# Nanobody mutations against a Rhodobacterales antibiotic biosynthesis monooxygenase

Target, antibiotic biosynthesis monooxygenase from Rhodobacterales: MIVRIWQGWTTHENADAYEHLLTTKIIPAILAKEIPGLLDVEVFRRETEDETEFMTKYSFDKMDSVKLMAGGDPEKSFVPEEAQRVLKRFETFARHFEKKY

Starting nanobody, numbered sequentially along the chain: QVKLQESGGGLVQPGGSLRLSCASSVPLSDLFFVGWYRQAPGKQRELVAGILDGIYTLYADSVKGRFTISRDDAKNTVFLQMNSLTTEDTAVYYCNASRWVGGESYDYWGQGTQVTVSS

In silico complex, binder last:
Amino acid sequence: MIVRIWQGWTTHENADAYEHLLTTKIIPAILAKEIPGLLDVEVFRRETEDETEFMTKYSFDKMDSVKLMAGGDPEKSFVPEEAQRVLKRFETFARHFEKKY
Amino acid sequence: QVKLQESGGGLVQPGGSLRLSCASSVPLSDLFFVGWYRQAPGKQRELVAGILDGIYTLYADSVKGRFTISRDDAKNTVFLQMNSLTTEDTAVYYCNASRWVGGESYDYWGQGTQVTVSS
């Protein structure tokens, strides 16, 4: 099983707006595509002193299934324009891990 | 198809005020985002202010406390009240909206309105 991890940060003021966009639009649109081998999507949030941090975790059965979602360069992230309106900063890449336990 | 029509731009002195309007051809409740971008000569287009899903307001740091976004749902119109204007606010201001249909996001742009802040 492969997990794909990405992180983005908002100001504290914009954190709820980003969570709303992510959970009501972005993730439902991805799930609606019914991508073969996509097993689960999880969103995590934590506050730091200056920023609110978000982490998305996509679980796939194998790396080939990641390529069905991510396209040509699977290590590049795709951050929609609407997300960029709300994010302060974000990773332009995603990391892939093999689940060992 | 969403059409956006801006109005209210013009020439104003430093410290002055302007109110921009953006009329939408569809109800504002159909739009996930509606707001304003601006582009000054030689600069990249930047977000100025917006309303996300009718709930969340967004402001660029450079305009917080001076600009106020608002809407009139009955008129399908979004407003940008711009106070305490400086020459740094000189730009073409564009109305922008997004709409989600079938899990896809679609963006629409107005033609822009010039705001010039000059002595």

All structures and effects on binding here are computed estimates, not measured results.

## Round 1: D53T + S98D

With D53T + S98D, the binder was predicted to hold the target more loosely than the starting design did. D53 in CDR2 had lain against the target's H20 and hydrogen-bonded to it, while S98 in CDR3 had done the same with the target's E82. The variant could not be placed reliably. An aspartate facing E82 may have been repelled, but neither mutation was tried alone.

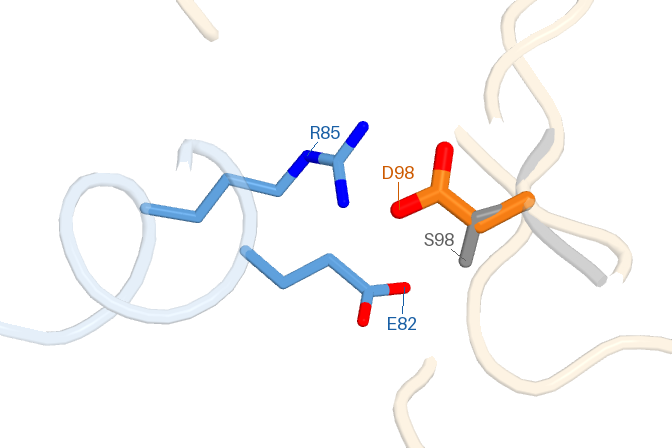
S98D overlaid on the earlier design's pose near target E82 and R85, with the old side chain gray, the new one orange and target residues blue. The close-ups each come from a single predicted structure, whose polar contacts are dashed; only those that persist from model to model count as bonds in the text.

## Round 2: F32M

After F32M, predicted affinity stayed about the same, and the starting design was retained. F32 in CDR1 had rested against the target's H20, L21, K25 and E82, and methionine kept all but H20. The binder's D53 gained a salt bridge to target K25 but packed less against H20, and its W100 reached target I26. A flexible hydrophobic chain apparently could stand in for the ring.

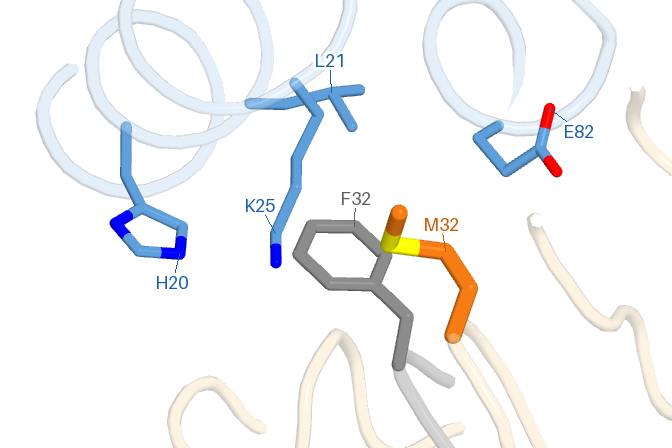
F32M beside target H20, L21, K25 and E82.

## Round 3: F32Y + L58I

The computed verdict on F32Y + L58I was a loss. Tyrosine added a hydroxyl to the ring facing target L21 and K25. Isoleucine moved the branch point of CDR2's L58, which had only grazed target N14, A17, R85 and V86. No dependable pose emerged to show which change mattered.

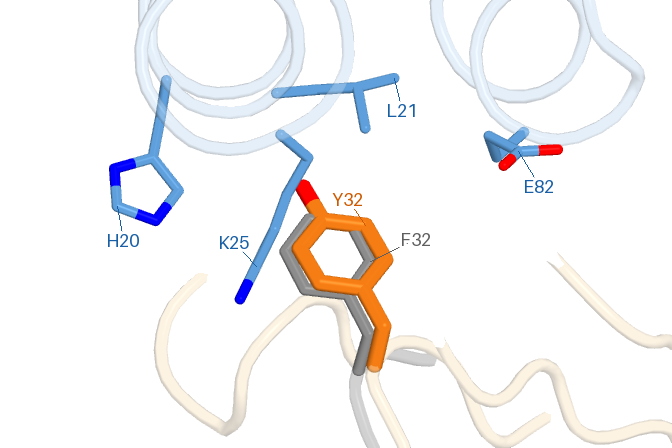
F32Y with target H20, L21, K25 and E82.

## Round 4: I55R + D107Q

The I55R + D107Q binder was predicted to bind far more tightly and became the best design so far. Position 55 in CDR2 made no lasting target contact before or after. D107 in CDR3 had formed a salt bridge with the target's R85 but sat close to the like-charged E82. Glutamine hydrogen-bonded to R85 without that repulsion, a plausible source of the gain, though the mutations were not separated. The binder's S105 also settled against E82, while F32 lost touch with it.

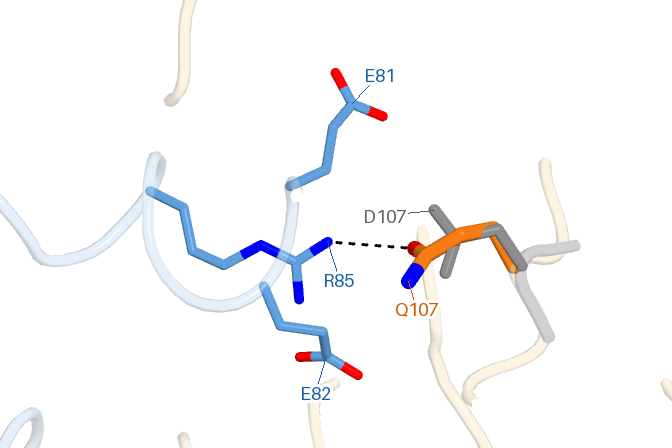
D107Q among target E81, E82 and R85.

## Round 5: F32V + F33V

With F32V + F33V, predicted affinity fell sharply. In CDR1, F32 had covered the target's H20, L21 and K25, whereas valine only brushed L21 and K25. V33 kept F33's contact with target R85 and added E82. Binder Y37 and L52 gained packing, while D53 and S105 lost some. Valine was probably too short at 32, although the change at 33 may have contributed.

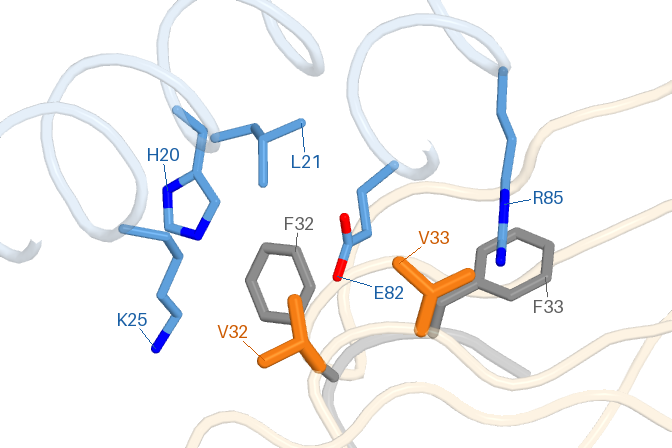
F32V + F33V facing target H20, L21, K25, E82 and R85.

## Round 6: L58F

L58F came out as a large predicted loss. L58 had by now been resting on the target's V86, and phenylalanine touched both V86 and R85. Binder Y37 and L52 gained contact with target R85 and A17 respectively, while S105 lost its packing against E82. The added contacts did not explain the drop, but the ring may have nudged the binder out of a better fit.

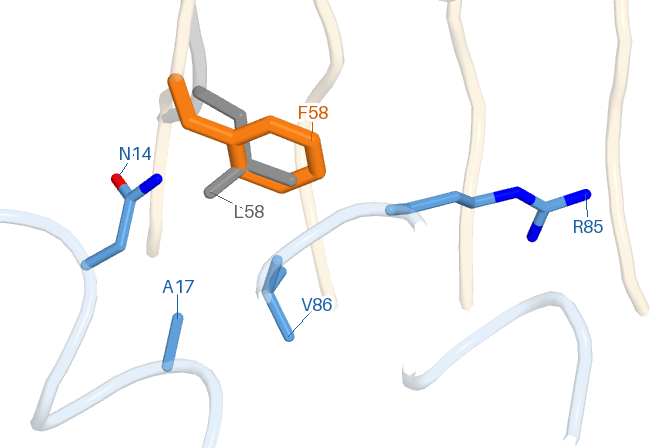
L58F near target N14, A17, R85 and V86.

## Round 7: F33W + N96Q

F33W + N96Q gave a binder modelled to bind more loosely than the best design so far. Both larger residues preserved the old interactions with the target's R85: packing from position 33 and a hydrogen bond from position 96 in CDR3. Binder Q107 gained contact with target E81, and S105 lost its packing against E82. These small shifts offered no clear explanation.

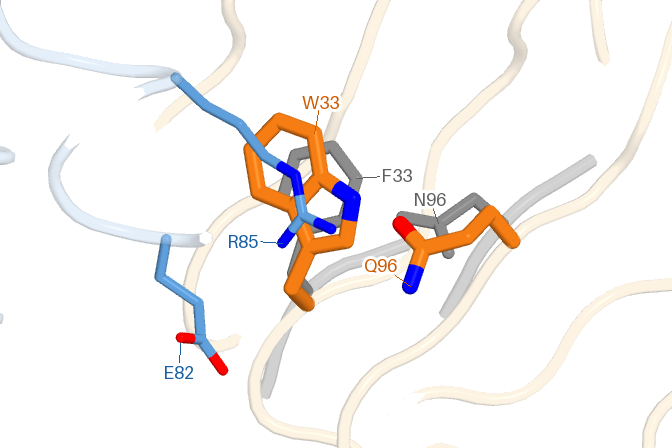
F33W + N96Q beside target E82 and R85.

## Round 8: Y56K

Following Y56K, expected affinity dropped steeply. Y56 in CDR2 had lain across the target's D16, A17 and H20, and the lysine variant had no trustworthy pose. Although lysine could in principle pair with D16, this stretch of helix seemed to need the broad face of a ring more than a positive charge.

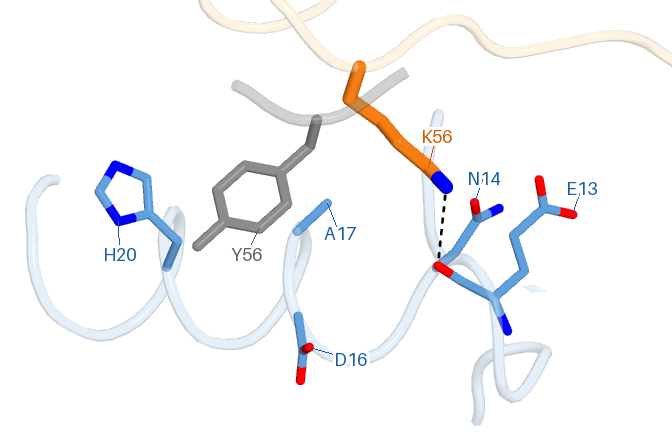
Y56K with target E13, N14, D16, A17 and H20.

## Round 9: L58W

For L58W, the prediction was a large loss. The leucine against target V86 became the bulkiest aromatic residue, and the complex could no longer be modelled with confidence. Together with L58F, this suggested that the site accommodated rings poorly.

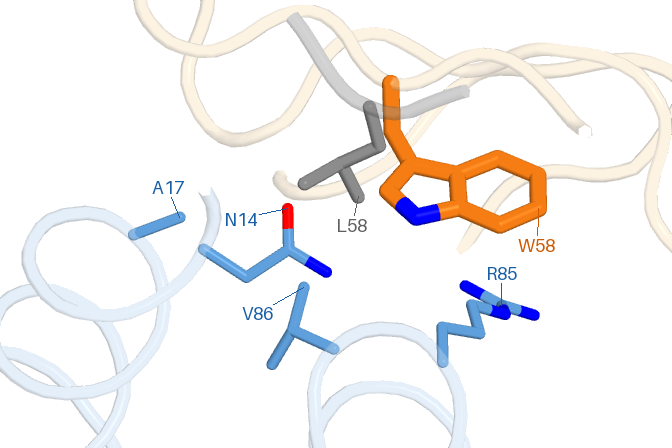
L58W near target N14, A17, R85 and V86.

## Round 10: D53F + S98H

The binder carrying D53F + S98H was predicted to bind far more loosely. Phenylalanine could not reproduce D53's hydrogen bond to the target's H20, and histidine put a ring where the small S98 had bonded to the target's E82. The pose was uncertain. As in round 1, both polar contacts were disturbed together, so their separate importance remained unknown.

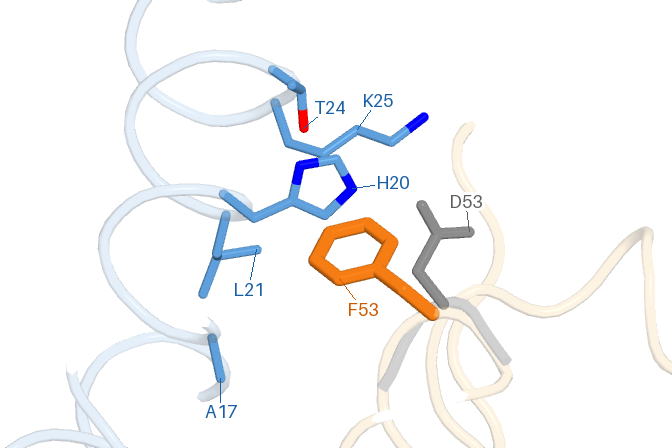
D53F among target A17, H20, L21, T24 and K25.

## Round 11: D53N + L58Y

With D53N + L58Y, computed affinity decreased greatly, and no reliable binding position was found. Asparagine kept the shape of D53 but removed the charge next to target H20, while tyrosine replaced the leucine on target V86. Given the earlier aromatics at 58, tyrosine alone might have accounted for the result.

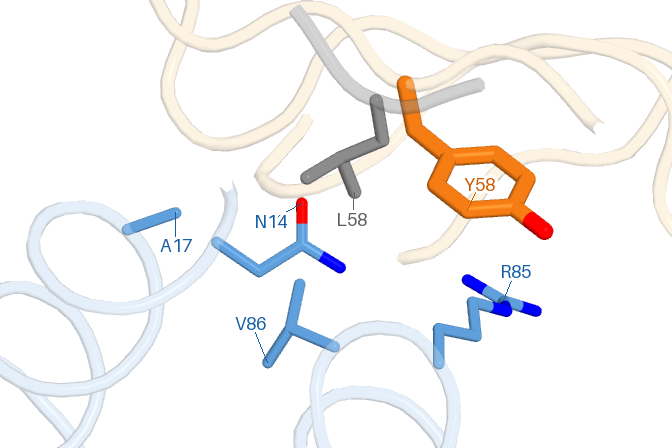
L58Y beside target N14, A17, R85 and V86.

## Round 12: N96I

N96I registered a predicted gain and joined I55R + D107Q in the best design so far. N96 had hydrogen-bonded to the target's R85, whereas isoleucine made only glancing contact with it, so the contacts did not explain the improvement. The bond was evidently dispensable in the model, perhaps because binder Y37 and Q107 also supplied partners for R85. Isoleucine's preference for β-strands may also have suited the base of CDR3.

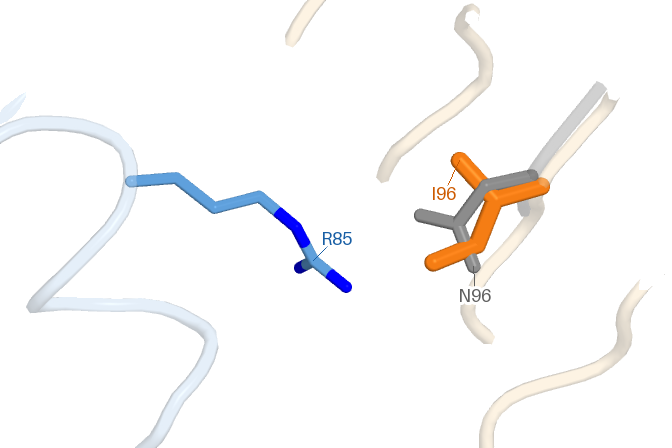
N96I next to target R85.

## Round 13: F32W + F33L

With F32W + F33L, the binder was expected to hold the target more loosely. F32 had been touching the target's L21 and K25, and tryptophan extended this to H20. Leucine preserved F33's contact with target R85, but binder L58 lost a contact with target N14. Wider coverage at 32 did not yield a better design, and the contacts left the cause unclear.

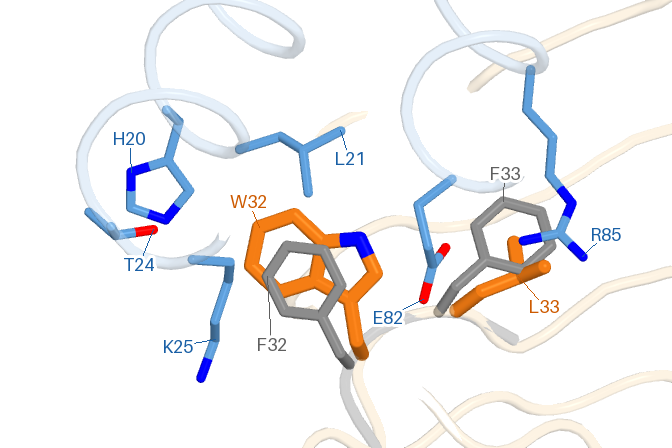
F32W + F33L facing target H20, L21, T24, K25, E82 and R85.

## Round 14: D53N + Y56G

After D53N + Y56G, predicted affinity was much lower, and the binder's placement was unreliable. Glycine removed the ring covering target D16, A17 and H20, while asparagine neutralized the binder's other partner for H20. Losing the ring was a likely cause, in line with Y56K, though D53N may have added to it.

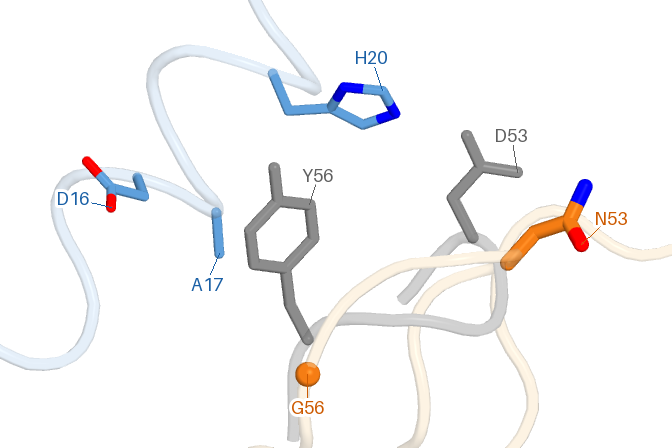
Y56G + D53N overlaid on the earlier design's pose at target D16, A17 and H20.

## Round 15: Q107R

The modelled result of Q107R was a loss. Arginine gave up Q107's hydrogen bond to the target's R85, instead lying against target E81 and forming salt bridges with E81 and E82. The binder's S98 switched its hydrogen bond from E82 to R85. With both charges present on this patch, either aspartate or arginine at 107 would have a like-charged neighbor, which may be why neutral glutamine suited it.

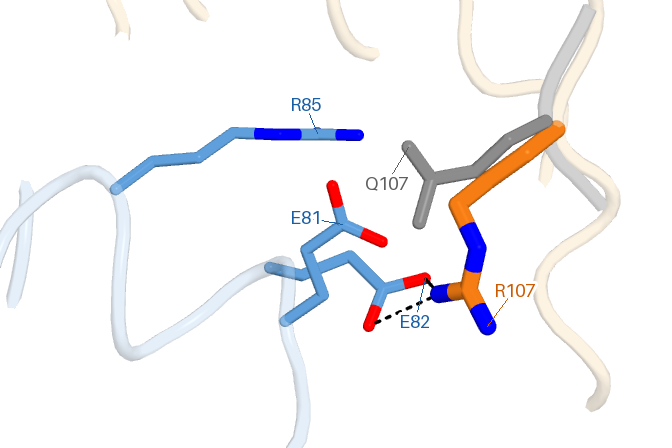
Q107R among target E81, E82 and R85.

## Round 16: L58Y + W100F

The L58Y + W100F variant was predicted to bind far more loosely and had no convincing pose. L58 had touched the target's N14 and V86. W100 in CDR3 had rested against target K25 and E82 and hydrogen-bonded to E82, which phenylalanine's side chain cannot do. Since rings at 58 had already fared poorly, the cost of W100F could not be judged.

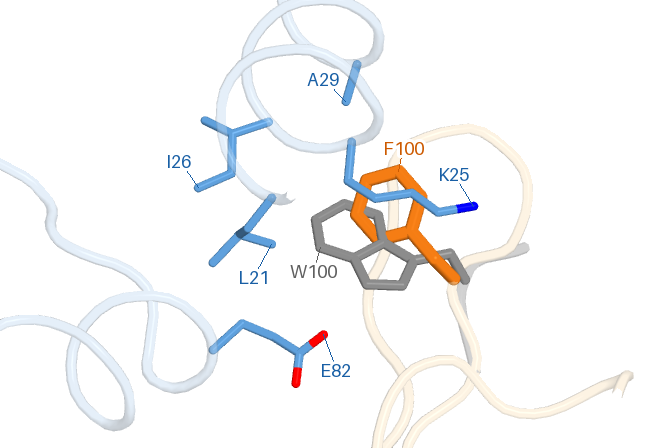
W100F overlaid on the earlier design's pose near target L21, K25, I26, A29 and E82.

## Round 17: R55S + L58N

With R55S + L58N, expected affinity declined sharply. R55 had only skimmed the target's H20, and serine made no stable contact. Asparagine exchanged L58's packing against target N14 and V86 for a hydrogen bond to the backbone of target R85, and binder S105 slipped off target E82. The new bond probably could not replace the hydrophobic contact, though a contribution from losing R55 could not be excluded.

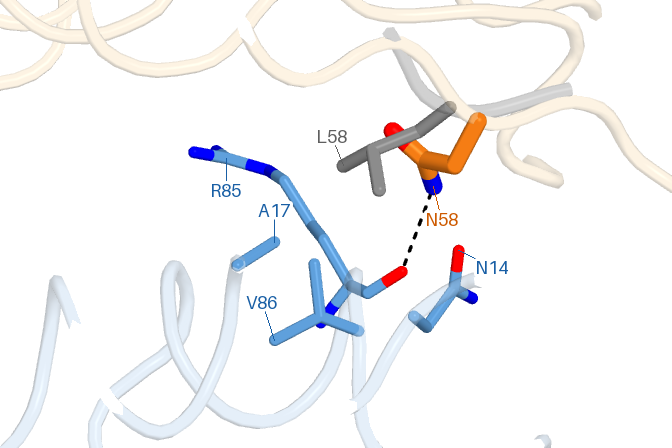
L58N with target N14, A17, R85 and V86.

## The best design

The best design overall carried I55R + N96I + D107Q. It was predicted to bind far better than the starting nanobody, with a confidently modelled interface.

Final sequence: QVKLQESGGGLVQPGGSLRLSCASSVPLSDLFFVGWYRQAPGKQRELVAGILDGRYTLYADSVKGRFTISRDDAKNTVFLQMNSLTTEDTAVYYCIASRWVGGESYQYWGQGTQVTVSS

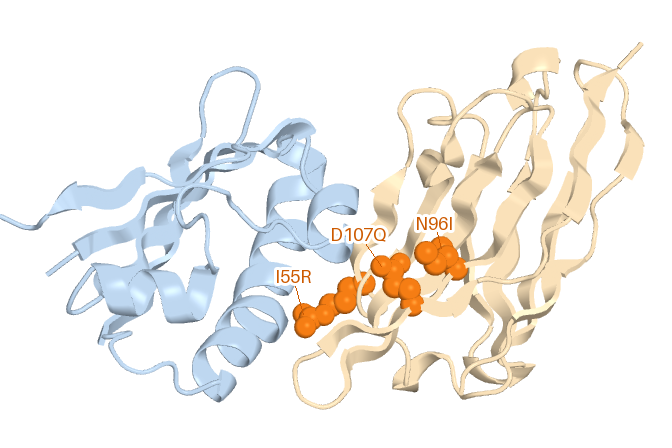
The whole final complex, with the target pale blue, the binder pale orange and side chains that differ from the start as orange spheres.

## What the target wanted from a binder

Along the target's helix from E13 to K25, the predictions favored an aromatic ring at binder position 56 over D16, A17 and H20, and a sizeable hydrophobic residue at 32, phenylalanine or methionine, against L21 and K25. Leucine at 58 bridged target N14 and V86, and framework K64 paired with target E13. D53 bonded to target H20, although it was only ever changed alongside another residue.

Around the target's E82 and R85, the predictions favored mostly uncharged partners. Binder S98, W100 and S105 met E82, while F33, framework Y37 and L47, and Q107 surrounded R85. Isoleucine was preferred to asparagine at 96 despite contributing little direct contact. Arginine at 55 was carried along without its role being established.

The predictions argued against rings at 58, against giving up the ring at 56, against shrinking both CDR1 phenylalanines, and against a charge at 107, most directly a positive one. Extra contacts or salt bridges alone were a poor guide to predicted affinity.